# Fitting a helical minibinder to a putative pre-16S rRNA nuclease

An arginine near the end of the target chain stands out at this binding site, with aromatic, acidic and amide groups from the binder gathered around its long side chain. The target is a putative pre-16S rRNA nuclease from the Terrabacteria group, and the 89-residue minibinder meets it with two helices. All structures and verdicts on binding here come from computed predictions, not measurements.

Target sequence: MTDPDTSPAGHRPGRVLGLDVGGKRIGVAVSDASGTLATPLRYVSRGQRDRADFGALVREWHIERLVVGLPTGMSGREGPQAADVRAYAEALATALELPLEYWDERLTTTIAERQLIANGVRREQRRERIDAAAAAVILQDYLNAQRYRRRVTHS

Starting binder sequence: SERRRNFLAEKRYLLDFKEAFLEKLAENDRNHKKAQAFVRRVAGRATGEDREENRALLAGFAHAEAFLKDLYALLEGFIADLEEKYRNQ

Predicted complex (target, then binder):
Amino acid sequence: MTDPDTSPAGHRPGRVLGLDVGGKRIGVAVSDASGTLATPLRYVSRGQRDRADFGALVREWHIERLVVGLPTGMSGREGPQAADVRAYAEALATALELPLEYWDERLTTTIAERQLIANGVRREQRRERIDAAAAAVILQDYLNAQRYRRRVTHS
Amino acid sequence: SERRRNFLAEKRYLLDFKEAFLEKLAENDRNHKKAQAFVRRVAGRATGEDREENRALLAGFAHAEAFLKDLYALLEGFIADLEEKYRNQ
């Protein structure tokens, strides 16, 4: 499988799973095989079954990397939300045996927020779309930045 | 009242999300323009592989723009539904 010394770049991004970790729910998005486009998928509820749910996603999509939104801000100081996100993501990445990368994204704090203030269970479709959309924004921003850096430095 | 308080809290959440979303859209537009300028600058020297990579770069920003616009329309619908629901209760 490995191409040790003859690989030109030695690096081909497989599919990437983008996560927006909230208190109760994790928004999920996935990249295409070329690392160009992100697609919102769904959410996963935090709890006893989340490891199995993520395991199934990793197998289904052939995921090779996790990208997790992390609001570190301009100060560089992490609040309690960031610490929770780190703790969850590190445990998940270890369980899935996948590389983990954080993506500093201001939008994650806003998007990950506040299902506590949403009214009514009838809003489940709305919540699902918002959670997955937030993850897709994080992942697409990551993919665009990685390709732009590659193009600028390579040319 | 609890009903009014819940309505205002939910509306505030959606409006905060909308504002952050608009900032992201503006950021994506600026970065898209930078990418377009880069592609134009290197177009005369681009190989076949470079052209494919340039196309993918611009597709990524265009996809982000289309996705963000669709999300904005969805969010506008959620806010309208929330306001109509409160008004009819």

That arginine is target Arg151. Each variant edits the binder and is compared with the current lead, the best design so far.

## K85D

Binder Lys85, on helix 2, sits close to the like charge of target Arg123. Replacing it with aspartate is predicted to stabilize the complex, and this variant becomes the current lead. Asp85 forms a salt bridge with Arg123, while binder Tyr13 and Phe17 gain contacts with target Thr110. Relief of charge repulsion is a likely reason for the gain.

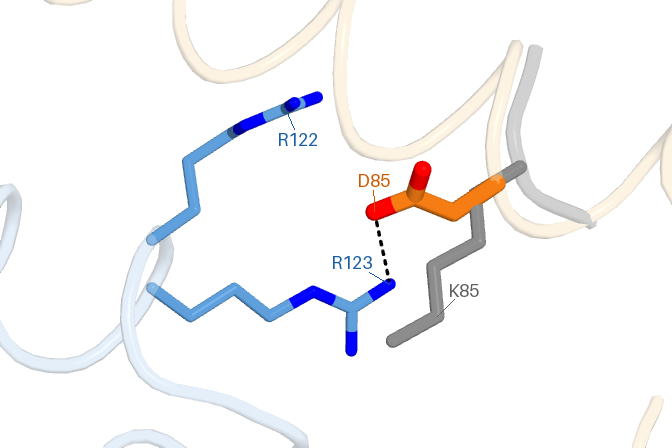
K85D beside target Arg122 and Arg123, with the old side chain gray, the new one orange and target residues blue. Only one of the repeated predictions is pictured each time, with dashes for its possible hydrogen bonds; some don't hold up in repeat predictions, and the text doesn't count them.

## E53L and F78E

On helix 2, Glu53 pairs with target Arg12 and Arg147 and lies against Arg151, while Phe78 rests on target Leu116, Arg123 and Arg126. Together these edits are predicted to destabilize the complex and are dropped. Leu53 keeps only the Arg151 contact, and Glu78 pairs with target Arg126 and Arg127. The new salt bridges may not repay the lost bridges and packing, though neither edit is isolated here.

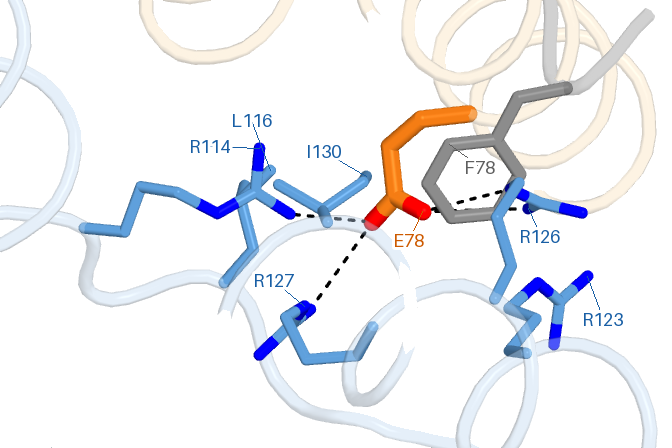
F78E among target Leu116, Arg123, Arg126 and Arg127.

## E10D and F78Y

Glu10 on helix 1 grazes target Leu116, Ile117 and Arg123, near the patch under binder Phe78. Shortening the acid and adding a hydroxyl to the ring leaves predicted stability about the same, so the current lead stays. Asp10 pairs with target Arg114 and touches Leu116, and Tyr78 lies against target Leu116, Arg123 and Arg127. Both edits probably preserve the chemistry that matters.

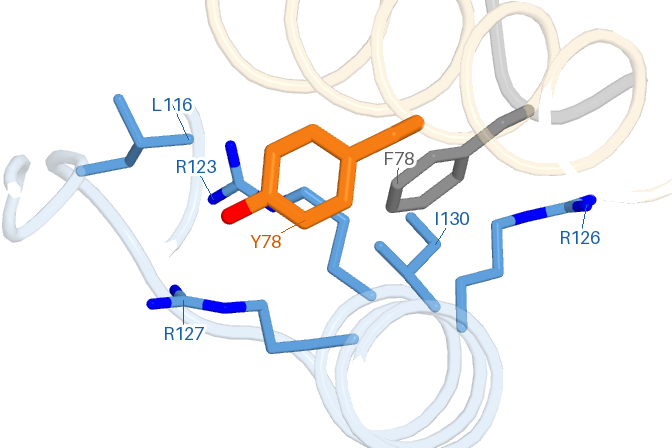
F78Y with target Leu116, Arg123, Arg126 and Arg127.

## F17M and F21V

Both rings project from helix 1, Phe17 onto target Leu107, Thr110, Ile111 and Ile130, and Phe21 onto Leu107. The smaller pair is predicted to stabilize the complex and is carried forward. Met17 meets target Thr109, and Val21 only brushes Leu107. Binder Tyr13 gains a hydrogen bond to the backbone of target Thr108, and binder Glu53 a salt bridge to target Arg150. Less bulk may let the helix settle better, but the credit belongs to the pair.

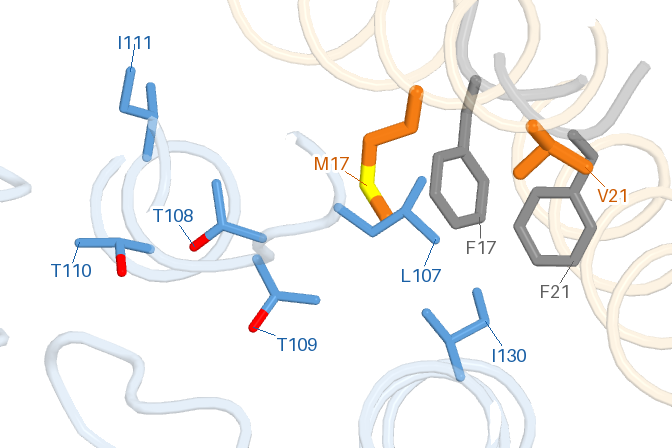
F17M and F21V facing target Leu107, Thr109, Thr110 and Ile111.

## F38V and L57A

Phe38 on helix 1 covers target Arg151, Val152 and Ser155, and Leu57 on helix 2 leans on target Arg147 and Tyr148. This variant is predicted to destabilize the complex greatly and is set aside. Val38 retains only Arg151 and Ala57 only Arg147, while binder Ala35 also loses Tyr148. Trimming both side chains probably strips packing from this patch without supplying a substitute.

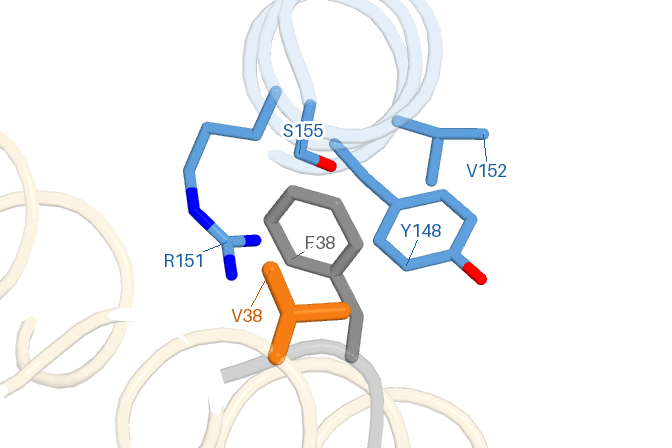
F38V near target Tyr148, Arg151, Val152 and Ser155.

## A9G

Ala9, early in helix 1, makes glancing contact with target Gln115. Removing its methyl group has no clear effect on predicted stability, and alanine stays. Gly9 has no steady partner, and binder Tyr13 loses some contacts, including its bond to target Thr108. Position 9 seems too peripheral to contribute much.

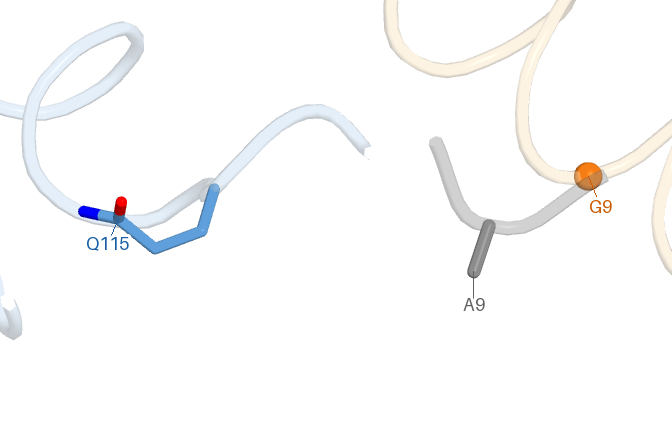
A9G opposite target Gln115.

## D85N

Binder Asp85 holds a salt bridge with target Arg123. With the neutral amide, the complex is predicted to be about as stable, and the current lead stands. Asn85 scarcely reaches Arg123, and neighboring binder residues lose contacts with target Arg122 and Arg123. This suggests that K85D helps mainly by removing a positive charge, with the salt bridge secondary.

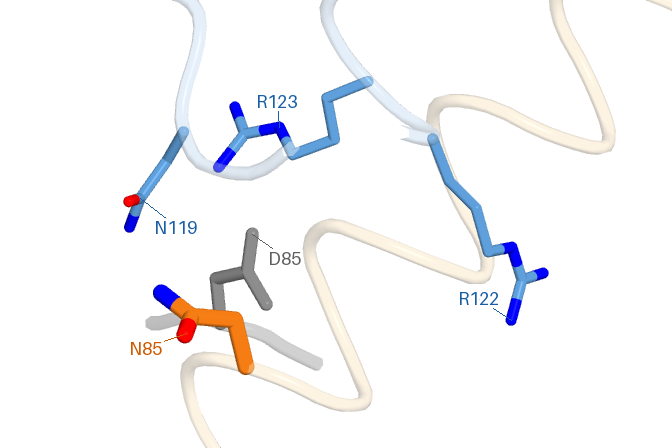
D85N beside target Asn119, Arg122 and Arg123.

## F78Y

In the current lead, Phe78 nestles among target Leu116, Arg123, Arg126, Arg127 and Ile130. Tyrosine alone is predicted neither to stabilize nor to destabilize the complex appreciably, and is not kept. Its ring retains all these partners except Leu116, so the hydroxyl appears to be tolerated without adding anything useful.

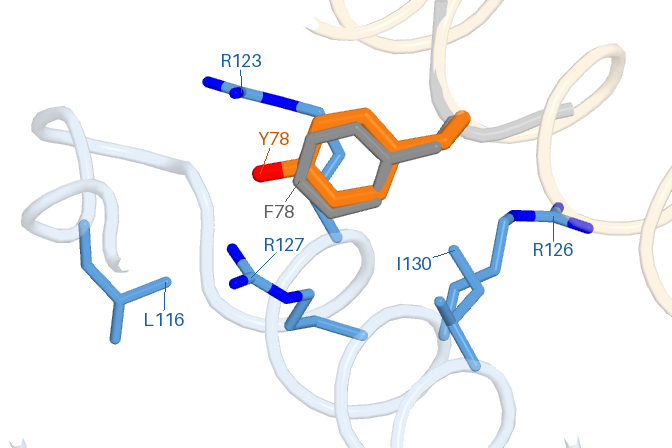
F78Y against target Arg123, Arg126, Arg127 and Ile130.

## F38V

Binder Phe38, lying over target Arg151, Val152 and Ser155, now shrinks while binder Leu57 stays intact. Predicted stability hardly moves, and phenylalanine is retained. Val38 trades the old contacts for target Tyr148. The earlier large penalty therefore probably comes from L57A, either by itself or in combination with F38V.

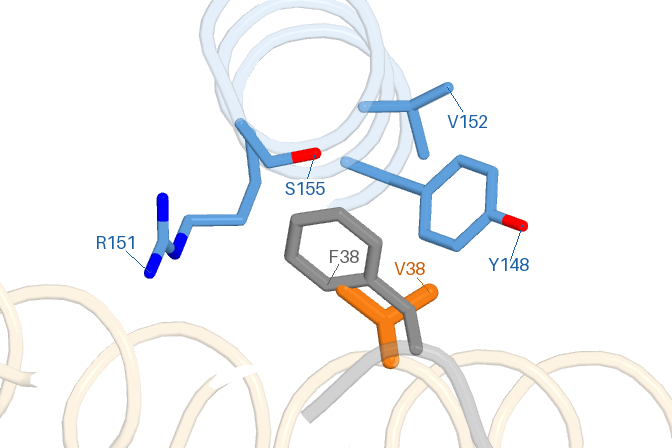
F38V with target Tyr148, Arg151, Val152 and Ser155.

## M17L and F67L

Met17 on helix 1 touches target Thr109, and Phe67 in the middle of helix 2 contacts target Ala38, Pro40, Ala136 and Gln140. Leucine at both positions is predicted to stabilize the complex, making this the current lead. Leu17 rests on target Thr110 and Ile111, and Leu67 keeps the ring's partners except Ala38. Binder Tyr13 exchanges its hydrogen bond to target Thr108 for bonds to the backbone of Ile111 and Arg114. Compact, branched side chains may fit these surfaces better, although their separate shares are unknown.

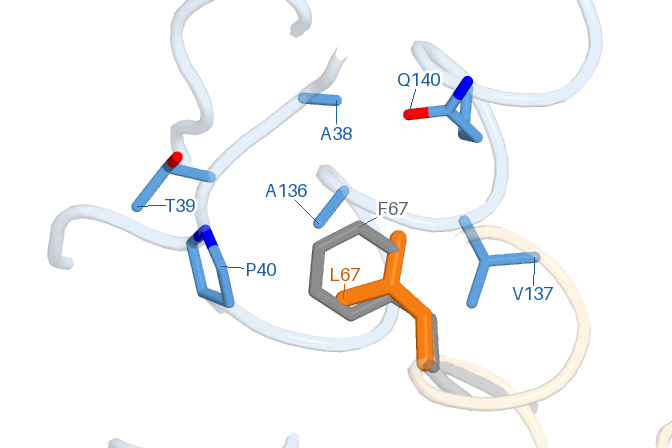
F67L near target Ala38, Pro40, Ala136 and Gln140.

## D50E and F78E

Asp50 on helix 2 pairs with target Arg151, while binder Phe78 spans target Leu116, Ala118, Ile130 and the nearby arginines. The two glutamates leave predicted stability essentially level and are not adopted. Glu50 touches Arg151 without the salt bridge. Glu78 pairs with target Arg126 and Arg127 and still meets Ile130, so charge attraction may compensate for the missing ring. This also points toward E53L as the likelier liability in the earlier pairing with F78E, though the background differs.

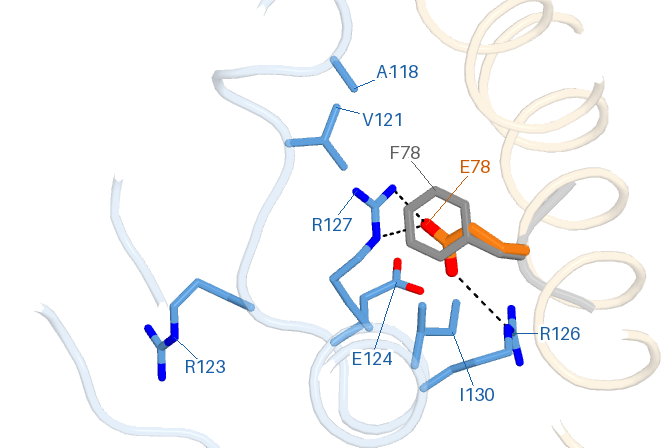
F78E surrounded by target Arg123, Arg126, Arg127 and Ile130.

## F61N

Phe61 on helix 2 lies against target Asn144. The prediction for asparagine is little change in stability, so the current lead remains. Asn61 forms a hydrogen bond with Asn144, plausibly exchanging ring packing for a polar contact of similar worth.

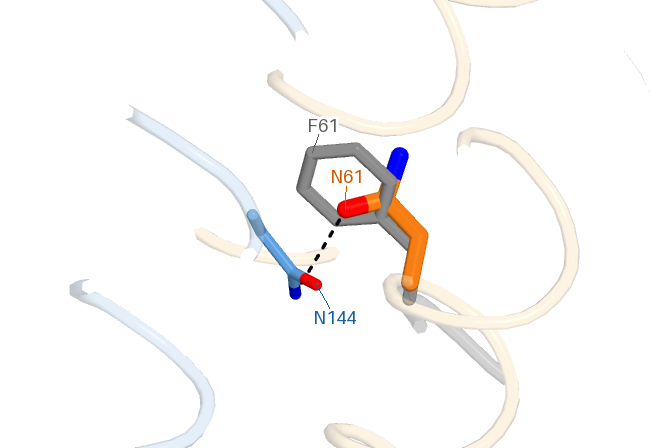
F61N next to target Asn144.

## D50Y and E53D

Binder Asp50 pairs with target Arg151, and binder Glu53 touches that arginine while bridging to target Arg147 and Arg150. This variant roughly matches the current lead in predicted stability and goes no further. Tyr50 lies against Arg151, and Asp53 keeps Arg147 and Arg151 but loses Arg150. Retaining an acid beside Arg147 and packing around Arg151 may be sufficient.

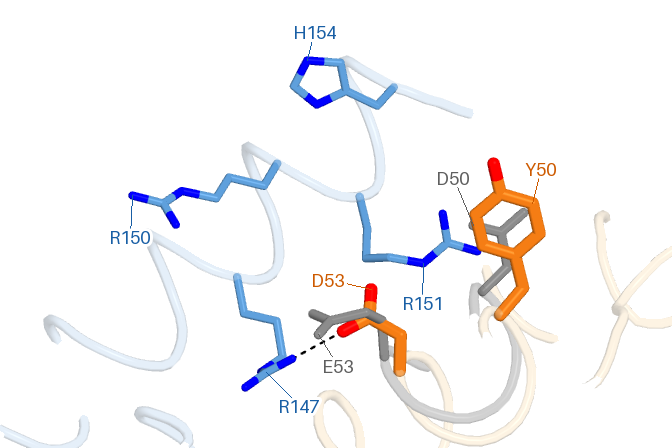
D50Y and E53D alongside target Arg147, Arg150 and Arg151.

## N31D and D50E

Asn31 on helix 1 has no lasting target contact, whereas Asp50 has its salt bridge to target Arg151. The computed effect on stability is negligible, and neither edit is kept. Asp31 remains unengaged, and Glu50 again touches Arg151 without pairing with it. The salt bridge at position 50 thus looks dispensable.

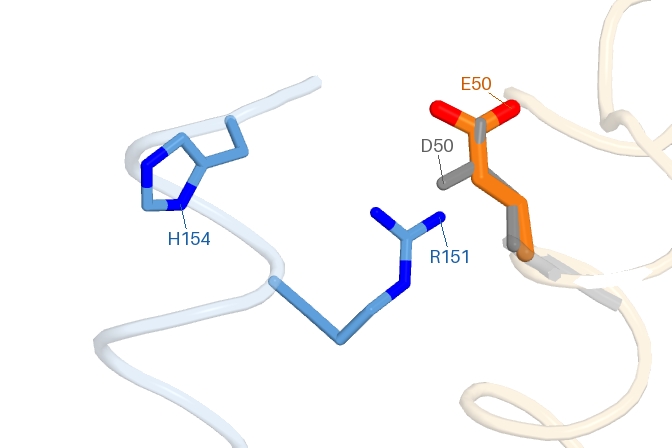
D50E near target Arg151 and His154.

## E23W

Glu23 on helix 1 forms a salt bridge with target Arg106. Tryptophan is predicted to leave the complex about as stable, so glutamate stays. The indole lies against Arg106. Arginine can partner both acids and aromatic rings, which may explain the even trade.

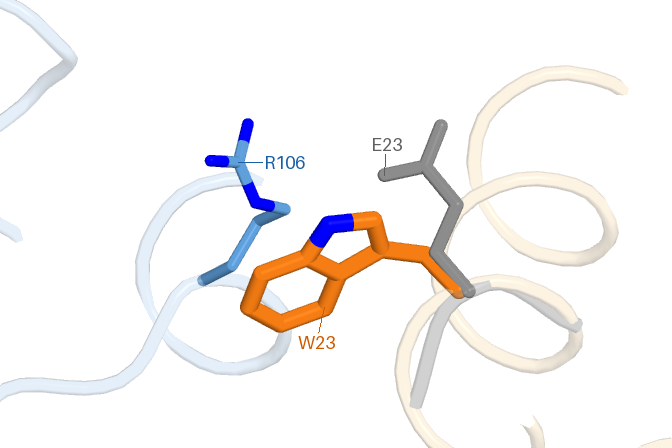
E23W facing target Arg106.

## A59W and E84D

On helix 2, Ala59 just reaches target Leu37, and Glu84 pairs with target Arg122. No appreciable shift in stability is predicted, and the current lead holds. Trp59 makes fuller contact with Leu37, while the shorter Asp84 loses hold of the target. A gain and a loss may cancel, or both may be minor.

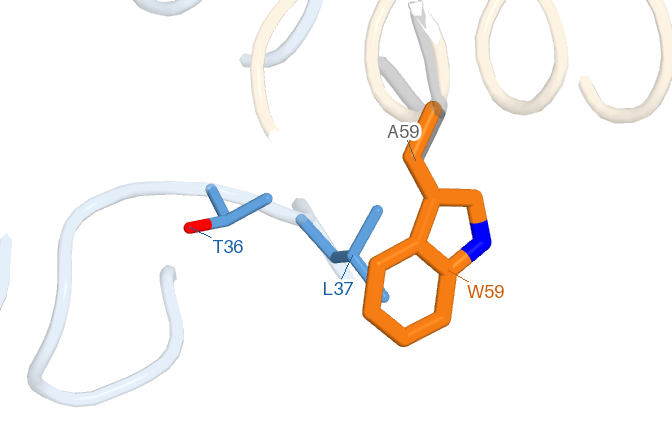
A59W beside target Thr36 and Leu37.

## F78Q

Binder Phe78 contacts target Leu116, Ala118, Arg123, Arg126, Arg127 and Ile130. Glutamine gives similar predicted stability and is not carried forward. It stays against Arg123, Arg126 and Ile130 and adds a hydrogen bond to the Arg123 backbone. This partly polar patch apparently does not require a ring.

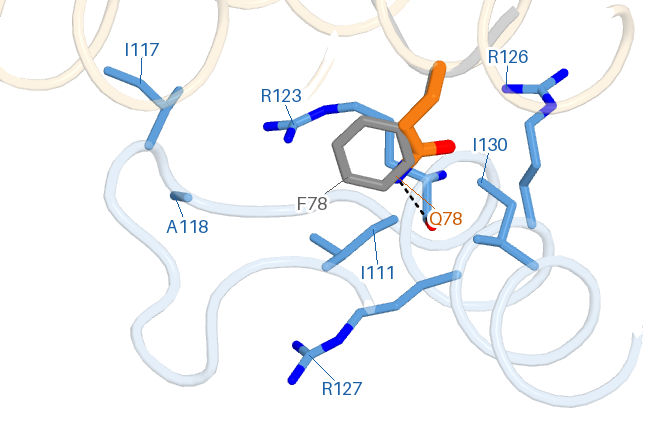
F78Q among target Arg123, Arg126, Arg127 and Ile130.

## L57E

Binder Leu57 rests on target Arg147 and Tyr148. Glutamate leaves predicted stability nearly unchanged, and leucine stays. Glu57 keeps the Arg147 contact and forms a salt bridge with target Arg151, although the binder loses packing on target Tyr148, Val152 and Ser155. Similar losses accompany F38V with L57A, so glutamate's reach and charge may provide compensation that alanine cannot.

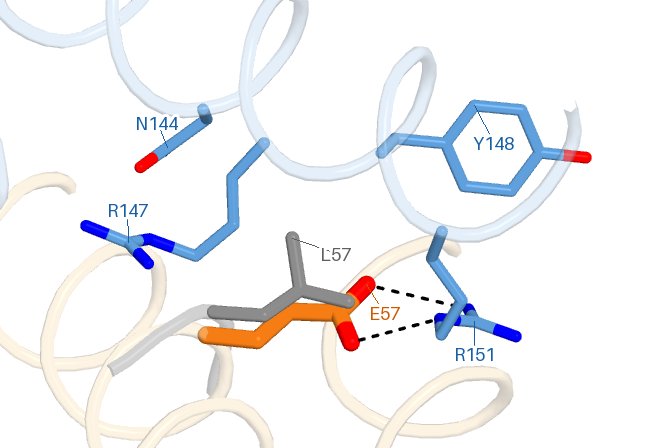
L57E with target Arg147, Tyr148 and Arg151.

## The design with F17L, F21V, F67L and K85D

The best design overall is the variant made by M17L and F67L, which also inherits F21V and K85D. Relative to the start, its edits are predicted to stabilize the complex greatly, and its interface is modelled with confidence.

Final binder sequence: SERRRNFLAEKRYLLDLKEAVLEKLAENDRNHKKAQAFVRRVAGRATGEDREENRALLAGFAHAEALLKDLYALLEGFIADLEEDYRNQ

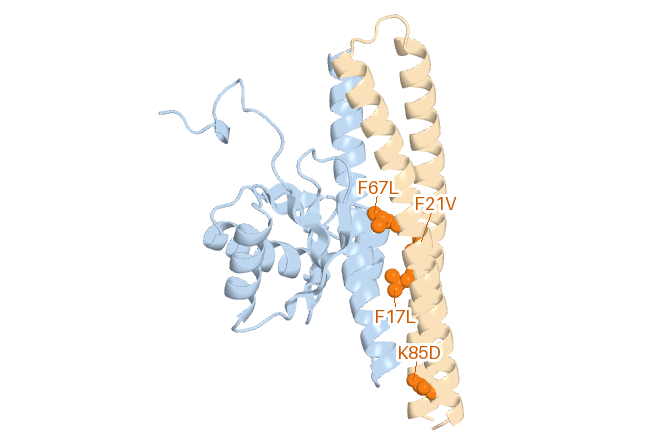
The whole final complex, with the target pale blue, the binder pale orange and side chains that differ from the start as orange spheres.

## What the predictions favor

The predictions favor moderately sized aliphatic side chains at binder positions 17, 21 and 67 over the starting phenylalanines, though the evidence comes from paired edits. Binder Leu17 meets target Thr110 and Ile111, beside the backbone hydrogen bonds of binder Tyr13. On helix 2, leucines 67, 68, 71, 74 and 75 cover target Pro40, Ile130, Ala133, Ala136 and Val137. Binder Lys24 pairs with target Glu105 and Asp141. Tyr13, Lys24 and the leucines beyond 67 are never edited, so their value is inferred from contacts alone.

Around the target's arginines, the predictions favor an acidic or neutral polar residue at binder position 85, probably an acid at 53, and a side chain with the reach of leucine or glutamate at 57. Positions 23, 50, 61 and 78 accept both aromatic and polar residues that maintain contact. The choices to avoid are a positive charge facing target Arg123, the combination of E53L and F78E, and shortening binder positions 38 and 57 together near target Arg151.